# Shaping a nanobody against a dehydratase medium subunit

The target was the medium subunit of a dehydratase from Desulfofundulus, or possibly one domain of it. The binder was a nanobody of 119 residues, with both chains numbered sequentially and no antibody numbering scheme applied.

Target sequence: MSPVYARWTGERPAVVLMCPGRNVSEVLRREILLGLEEEGVPVVVQEGNGDAEELGHQAARLSPLEVGIGLDGQGKAVIHHRKLRRHQPVFTAHLNLRPEAARIVGTNAARLVKVLPFKSV

Starting nanobody: QVQLVESGGGLVQAGGSLRLSCGASGTDLLIYYAGWYRQASGKQRELVASIRLGRAPKYADSVKGRFTISRDNAKNTVYLQMNSLKPEDTAVYYCKALIIQNNQPENYWGQGTQVTVSS

Co-folded model of the target and the binder:
């Protein structure tokens, strides 16, 4: 199982998933990525600093799709949007006890792009 | 509890104008997406116009240049300005919105408002 990091290198429309450079769960990251893949929405991974809300907001501001996901080292995941204030994310999940919820975070970020209802966690 | 309430429908002669409103009731909410749909008798419901946070509005080809969707964030209200109305615009018009409240986006539909365009 390899970490999935890619530097944002263009204007390809993608959700951005932002994580710390270390001390982040590879399992949770992979599940989030699979949720986006299953919904057919492109994603790139970026390294960042801060808690999940800061990571998610930075990710949303980088994303041409205006949607970002932050996953921090404490297992907190945030779905964010470029036009929202930093402390007002779209969705927050605490994933340490429920790896299956990580898949749903990825799914719901994709569904926010598609303007579809969220799946329940 | 969020509710969407449409208003502004009615009877109008061809060439006339109407402005539909879709108001979201509730506190601390944000309309992320809103769309106006219409359903003529015996037909499938179709998207007429939509607006999403951060994106330019979108329109069905049949209404481009005649209809304008807009929003007023302070009032949590979405509008559909309908100009140069034609009899084929006759339909029940529905508002649909994805509204974010308490960090949870949910879809809502209004009850619909009748627009009737006479020749």
């Amino acid at each position: 199982m390899s970490p999935v990091y890619a530097r944002w290198t263009g204007e390809r429309p993608a959700v951005v998933l932002m994580c710390p450079g270390r001390n982040v769960s590879e399992v949770l990251r992979r599940e989030i990525l699979l949720g986006l893949e299953e919904e057919g929405v492109p994603v790139v991974v970026q390294e960042g600093n801060g808690d999940a809300e800061e990571l998610g907001h930075q990710a949303a501001r980088l994303s041409p799709l205006e949607v970002g996901i932050g996953l921090d080292g404490q297992g907190k995941a945030v779905i964010h949007h470029r036009k929202l204030r930093r402390h007002q994310p779209v969705f927050t999940a605490h994933l340490n006890l429920r790896p299956e919820a990580a898949r749903i975070v990825g799914t719901n970020a994709a569904r926010l792009v598609k303007v579809l209802p969220f799946k329940s966690v | 509890q969020v509710q969407l309430v449409e208003s502004g429908g009615g009877l109008v002669q061809a060439g006339g104008s109407l402005r539909l409103s879709c108001g979201a009731s509730g506190t601390d909410l944000l309309i992320y997406y809103a769309g106006w749909y219409r359903q003529a008798s015996g037909k499938q419901r179709e998207l007429v116009a939509s607006i999403r946070l951060g994106r330019a509005p979108k329109y069905a080809d049949s209404v481009k240049g005649r209809f304008t969707i807009s929003r007023d964030n302070a009032k949590n209200t979405v509008y559909l300005q309908m100009n140069s109305l034609k009899p084929e615009d006759t339909a029940v018009y529905y508002c649909k919105a994805l509204i974010i409240q308490n960090n949870q986006p949910e879809n809502y539909w209004g009850q619909g408002t009748q627009v009737t365009v006479s020749s």

The site combined a polar patch around the target's Glu66, His81 and Lys83 with greasier surfaces at Leu84, Val90 and the helix and loop from Leu112 to Phe118. All three nanobody binding loops, CDR1, CDR2 and CDR3, reached it.

Every structure and outcome here came from computation, with nothing measured at the bench. Each mutant carried one substitution in the current lead, the best design up to that point, and was compared with it.

## The margins of CDR2 and CDR3

Gly54Glu added an acid to CDR2, where the glycine only grazed the target's Glu66 and Lys83. The mutant ranked lower and had no reliable docking position. Crowding, or repulsion from Glu66, may have been responsible.

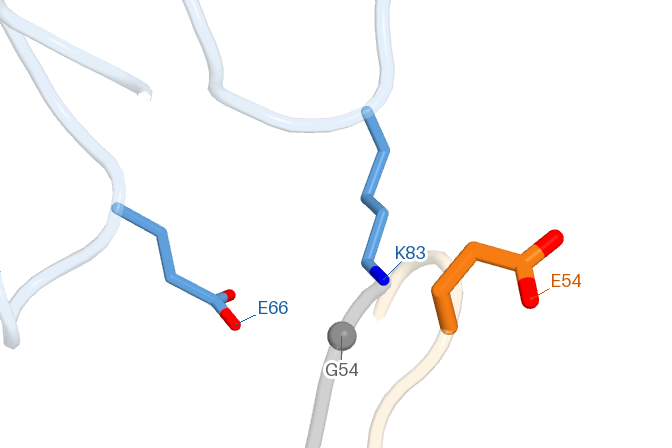
Gly54Glu near Glu66 and Lys83, with the old side chain gray, the new one orange and target residues blue. Here and below, any dashes link polar atoms that lie close in one sampled model; only those that persist from model to model count as bonds in the text.

Asn107Glu changed a CDR3 residue that lightly brushed the target's Pro117. It was expected to be a weaker binder, and its placement was uncertain. A charge was plausibly a poor match for this nonpolar loop.

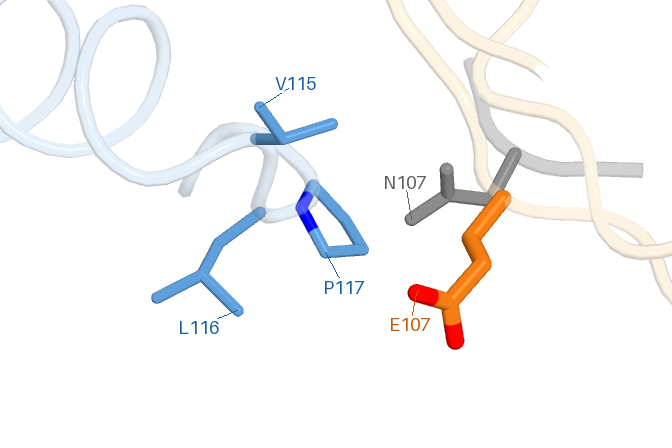
Asn107Glu beside the target's Val115, Leu116 and Pro117.

Gly54Arg offered the opposite charge at the glycine bordering the target's Glu66 and Lys83. This mutant ranked lower too, again without a trustworthy pose. Since neither charge helped, limited room or a need for glycine's flexible backbone seemed likelier than electrostatics alone.

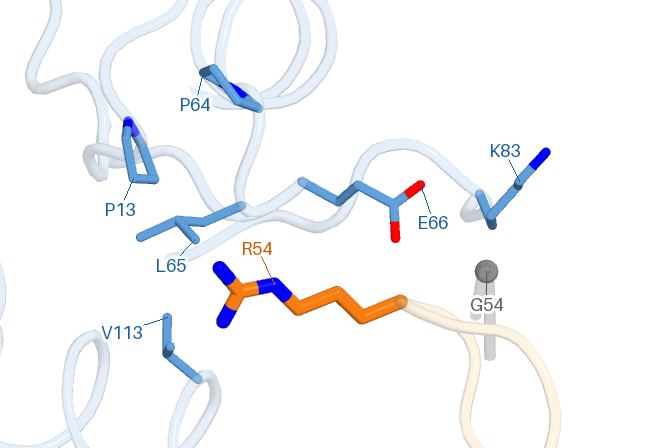
Gly54Arg overlaid on the lead's pose, near the target's Pro64, Glu66 and Lys83.

## CDR3 across the hydrophobic face

Leu98Phe enlarged a side chain that rested against the target's Val115. The mutant ranked higher and became the current lead. The ring kept Val115 and also reached Leu116 and Pro117, probably covering more of the greasy loop than leucine could. Elsewhere, the nanobody's Asn103 gained a hydrogen bond to the backbone of target Thr92, while its Arg52 left Val115.

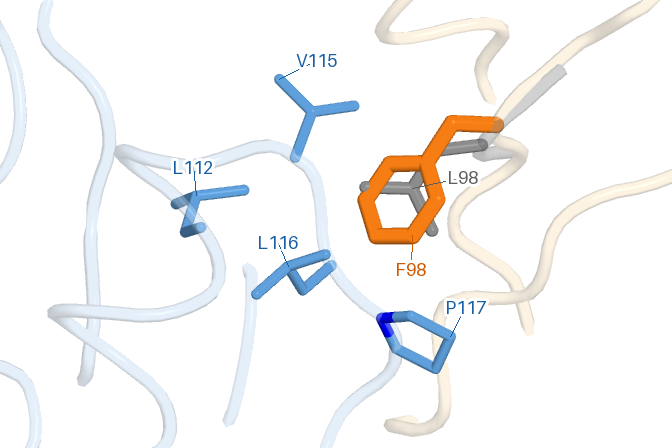
Leu98Phe with the target's Leu112, Val115, Leu116 and Pro117.

Asn103Phe replaced that asparagine, which lay against the target's Phe91 as well as bonding to Thr92. A weaker binder was predicted. The new ring touched Pro89, Val90 and Phe91, but could not make the hydrogen bond. Extra nonpolar contact apparently did not repay the loss of a polar link to the strand.

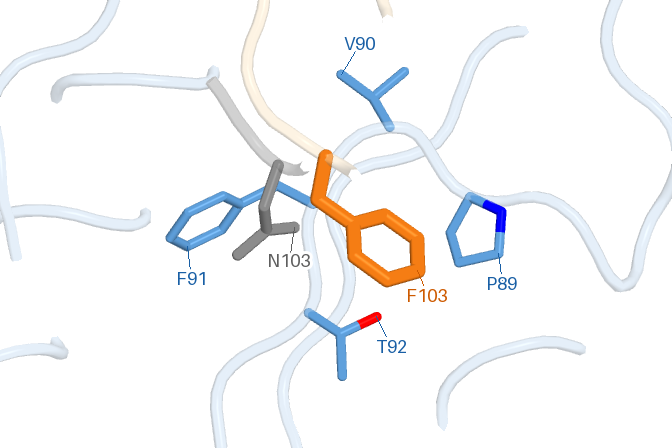
Asn103Phe beside the target's Pro89, Val90, Phe91 and Thr92.

## Side chains of CDR1 and CDR2

Tyr33Phe removed the hydroxyl from a CDR1 ring leaning on the target's Val115. The mutant ranked lower. The ring still met Val115, while the nanobody's Arg52 traded its salt bridge with target Glu66 for contact with Val115 and a hydrogen bond to the Val113 backbone. The contacts did not reveal why the hydroxyl mattered.

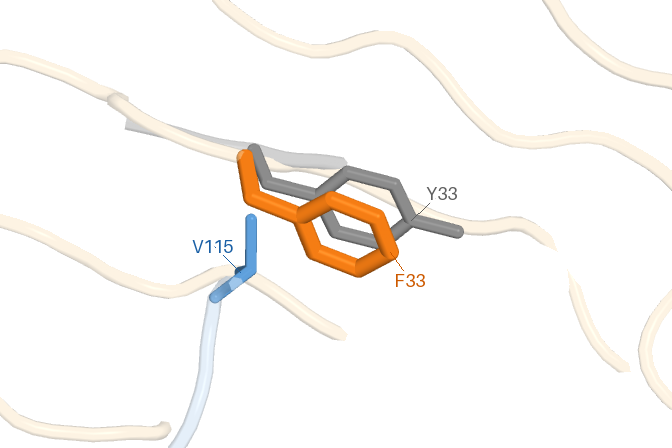
Tyr33Phe next to the target's Val115.

Leu53Thr shortened a CDR2 side chain that spanned the target's His81, Lys83 and Leu84. The ranking fell. Threonine kept His81 and Lys83 but missed Leu84, suggesting that nonpolar reach counted here. The nanobody's Tyr32 gained a hydrogen bond to His81, and its Arg52 lost the Glu66 salt bridge.

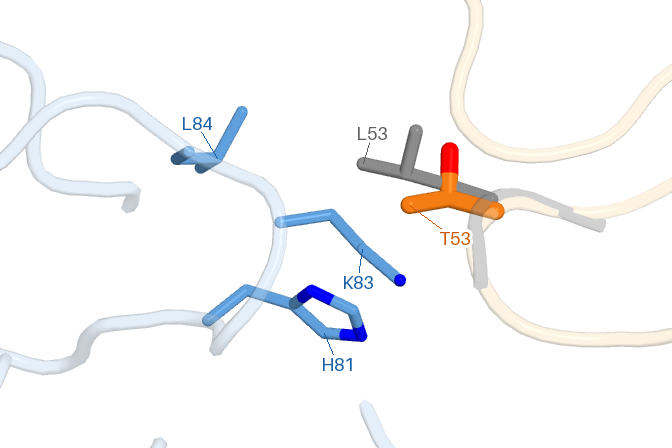
Leu53Thr facing the target's His81, Lys83 and Leu84.

Leu30Asp put a charge where CDR1 nestled against the target's Leu84. This design was expected to bind more weakly. Aspartate still touched Leu84, but a carboxylate is a poor partner for leucine, which may explain the drop. The nanobody's Phe98 also lost target Pro117, and its Arg52 switched from Glu66 to the Val113 backbone.

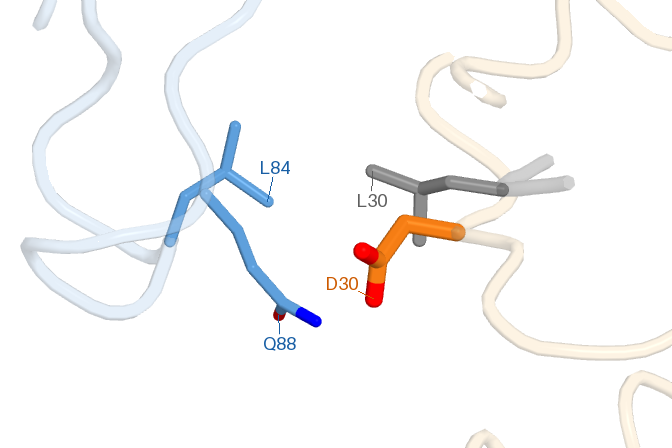
Leu30Asp near the target's Leu84 and Gln88.

## The surface between Val115 and His81

Phe98Gly removed the CDR3 ring covering the target's Val115, Leu116 and Pro117. The mutant ranked far lower, with no dependable pose. The order of glycine, leucine and phenylalanine suggested that this position rewarded hydrophobic bulk.

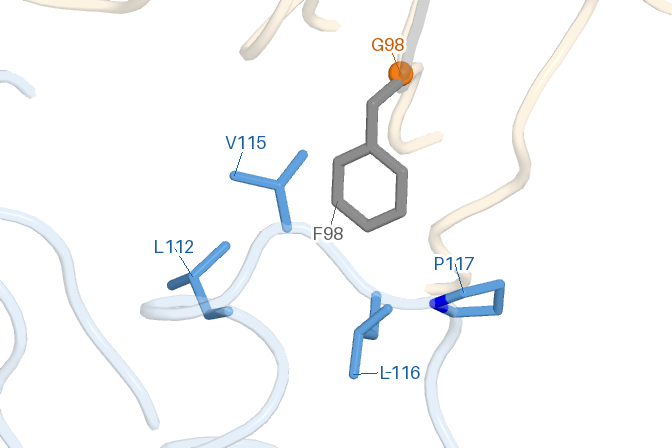
Phe98Gly overlaid on the lead's pose, with the target's Leu112, Val115, Leu116 and Pro117.

Tyr32Thr shrank the CDR1 residue that lay across the target's His81, Leu112 and Val115. A much weaker binder was predicted, and it could not be placed with confidence. Threonine was probably too short to bridge the target's strand and helix.

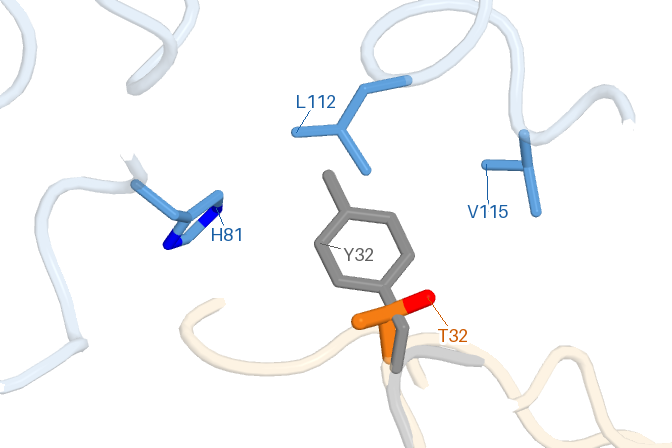
Tyr32Thr overlaid on the lead's pose, with the target's His81, Leu112 and Val115.

Gly54Pro stiffened CDR2 at its glancing contact with the target's Glu66 and Lys83. It ranked far lower and yielded no convincing complex. Proline restricts backbone angles that glycine adopts freely, so the loop may have lost its shape.

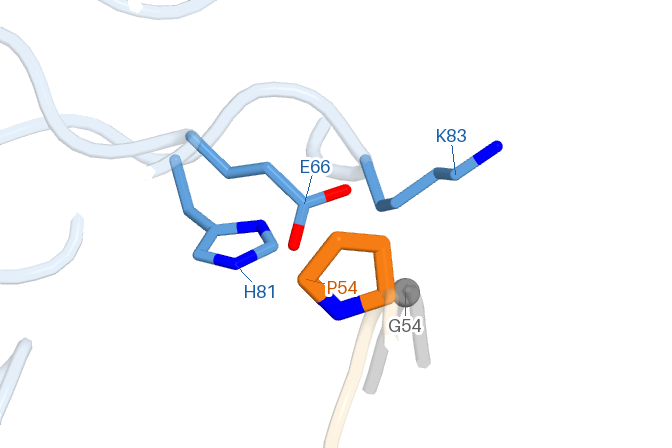
Gly54Pro overlaid on the lead's pose, near the target's Glu66, His81 and Lys83.

Leu53His placed a polar ring where leucine met the target's His81, Lys83 and Leu84. Predicted binding weakened sharply, and the docking became unreliable. A rigid, polar group presumably fitted this patch less well than an aliphatic chain.

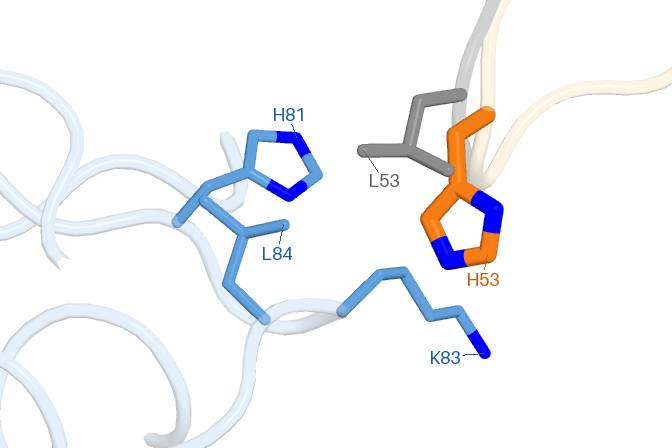
Leu53His overlaid on the lead's pose, facing the target's His81, Lys83 and Leu84.

## CDR3 beside Phe118

Pro105Ala replaced a proline that sat against the target's Phe118. The mutant ranked far higher and became the current lead, carrying Phe98 with it. Alanine kept the contact and added a hydrogen bond between its backbone and that of Phe118. Proline lacks a backbone NH and constrains the chain, so removing it probably allowed this pairing.

The nanobody's Arg52 regained target Val115, and its Tyr32 lost that contact. Arg52 also gave up the Glu66 salt bridge, which suggested that this bridge was dispensable.

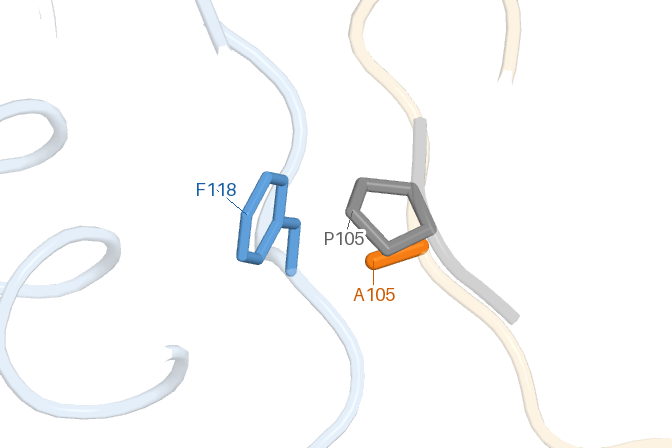
Pro105Ala beside the target's Phe118.

## The patch around His81 and Lys83

Tyr32Ile exchanged the CDR1 ring, now touching the target's His81 and Leu112, for a branched aliphatic group. It ranked lower. Isoleucine held only Leu112, and the nanobody's Leu53 and Phe98 lost Leu84 and Pro117, respectively. Its Arg52 moved from Val115 to the Leu112 backbone. As with threonine, the ring's reach seemed to be what was missing.

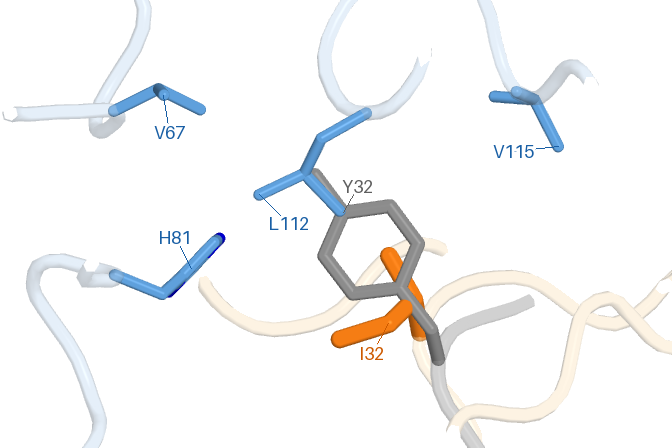
Tyr32Ile among the target's Val67, His81, Leu112 and Val115.

Gly54Tyr introduced a large ring where glycine skimmed the target's Glu66, His81 and Lys83. The expectation was a weaker binder. Tyrosine did settle against Lys83, while the nanobody's Arg52 lost Val115. With every replacement ranking below glycine, its small size or backbone freedom probably mattered more than a new contact.

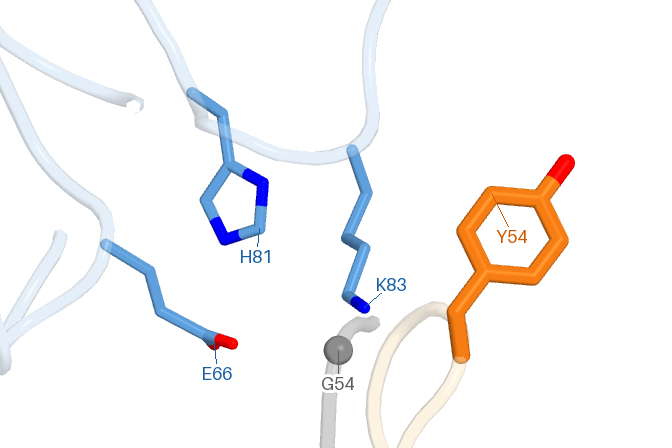
Gly54Tyr near the target's Glu66, His81 and Lys83.

Leu53Met swapped one nonpolar chain for another against the target's His81, Lys83 and Leu84. The ranking was essentially unchanged, so leucine stayed. Methionine retained the same partners, and the nanobody's Tyr32 recovered Val115. Unlike threonine or histidine, it appeared to supply both the length and the greasiness that suited this spot.

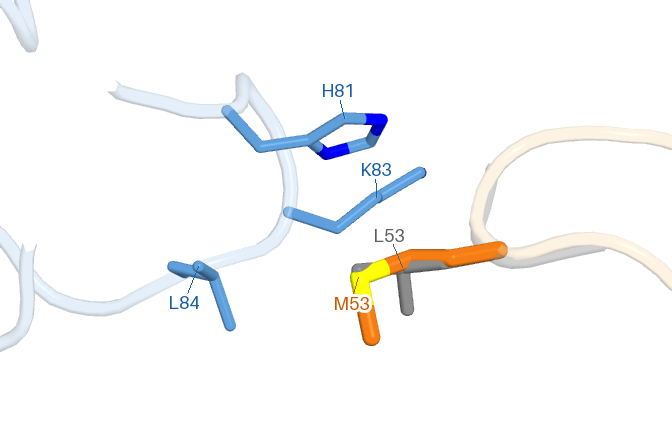
Leu53Met facing the target's His81, Lys83 and Leu84.

## CDR3 beside Pro117

Asn107Tyr put an aromatic ring at the position that only brushed the target's Pro117. This mutant was expected to be a stronger binder and became the current lead. Tyrosine lay against Val115 and Pro117 and hydrogen-bonded to the Val115 backbone, while the nanobody's Tyr32 regained Val115. Unlike glutamate, it could cover nonpolar surface while donating a hydrogen bond, which likely suited this loop.

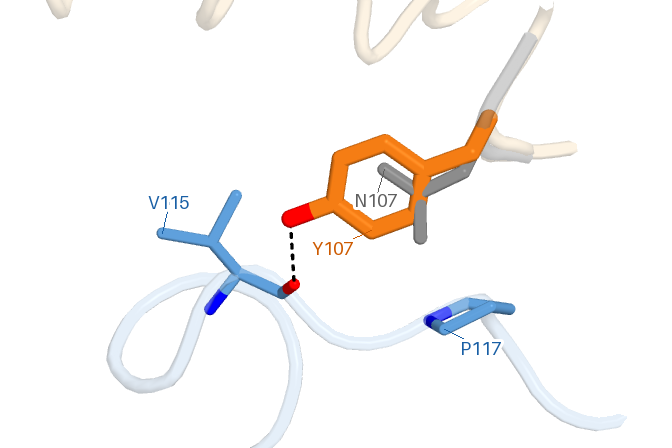
Asn107Tyr beside the target's Val115 and Pro117.

## The complete interface

The best design combined Leu98Phe, Pro105Ala and Asn107Tyr, all in CDR3. It ranked far higher than the starting nanobody, and its interface was predicted with confidence.

Final nanobody: QVQLVESGGGLVQAGGSLRLSCGASGTDLLIYYAGWYRQASGKQRELVASIRLGRAPKYADSVKGRFTISRDNAKNTVYLQMNSLKPEDTAVYYCKAFIIQNNQAEYYWGQGTQVTVSS

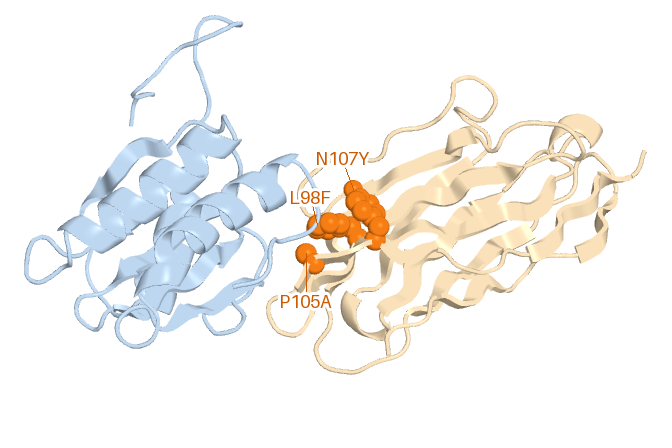
The final complex, with the target pale blue, the nanobody pale orange and the substituted side chains as orange spheres.

The predictions favored a binder that covered the target's loop from Val115 to Phe118 and hydrogen-bonded to its exposed backbone. On the nanobody, that meant aromatic rings at 98 and 107, and alanine in place of proline at 105. Asparagine was preferred at 103, where it bonded to target Thr92.

In CDR1 and CDR2, the models favored tyrosines at 32 and 33, leucine at 30, leucine or methionine at 53, and glycine at 54. They argued against acids at 30 or 107, smaller side chains at 32 or 98, and polar replacements at 53. Charge, bulk and proline all ranked lower at 54, and trading the hydrogen bond at 103 for a greasy ring was also disfavored.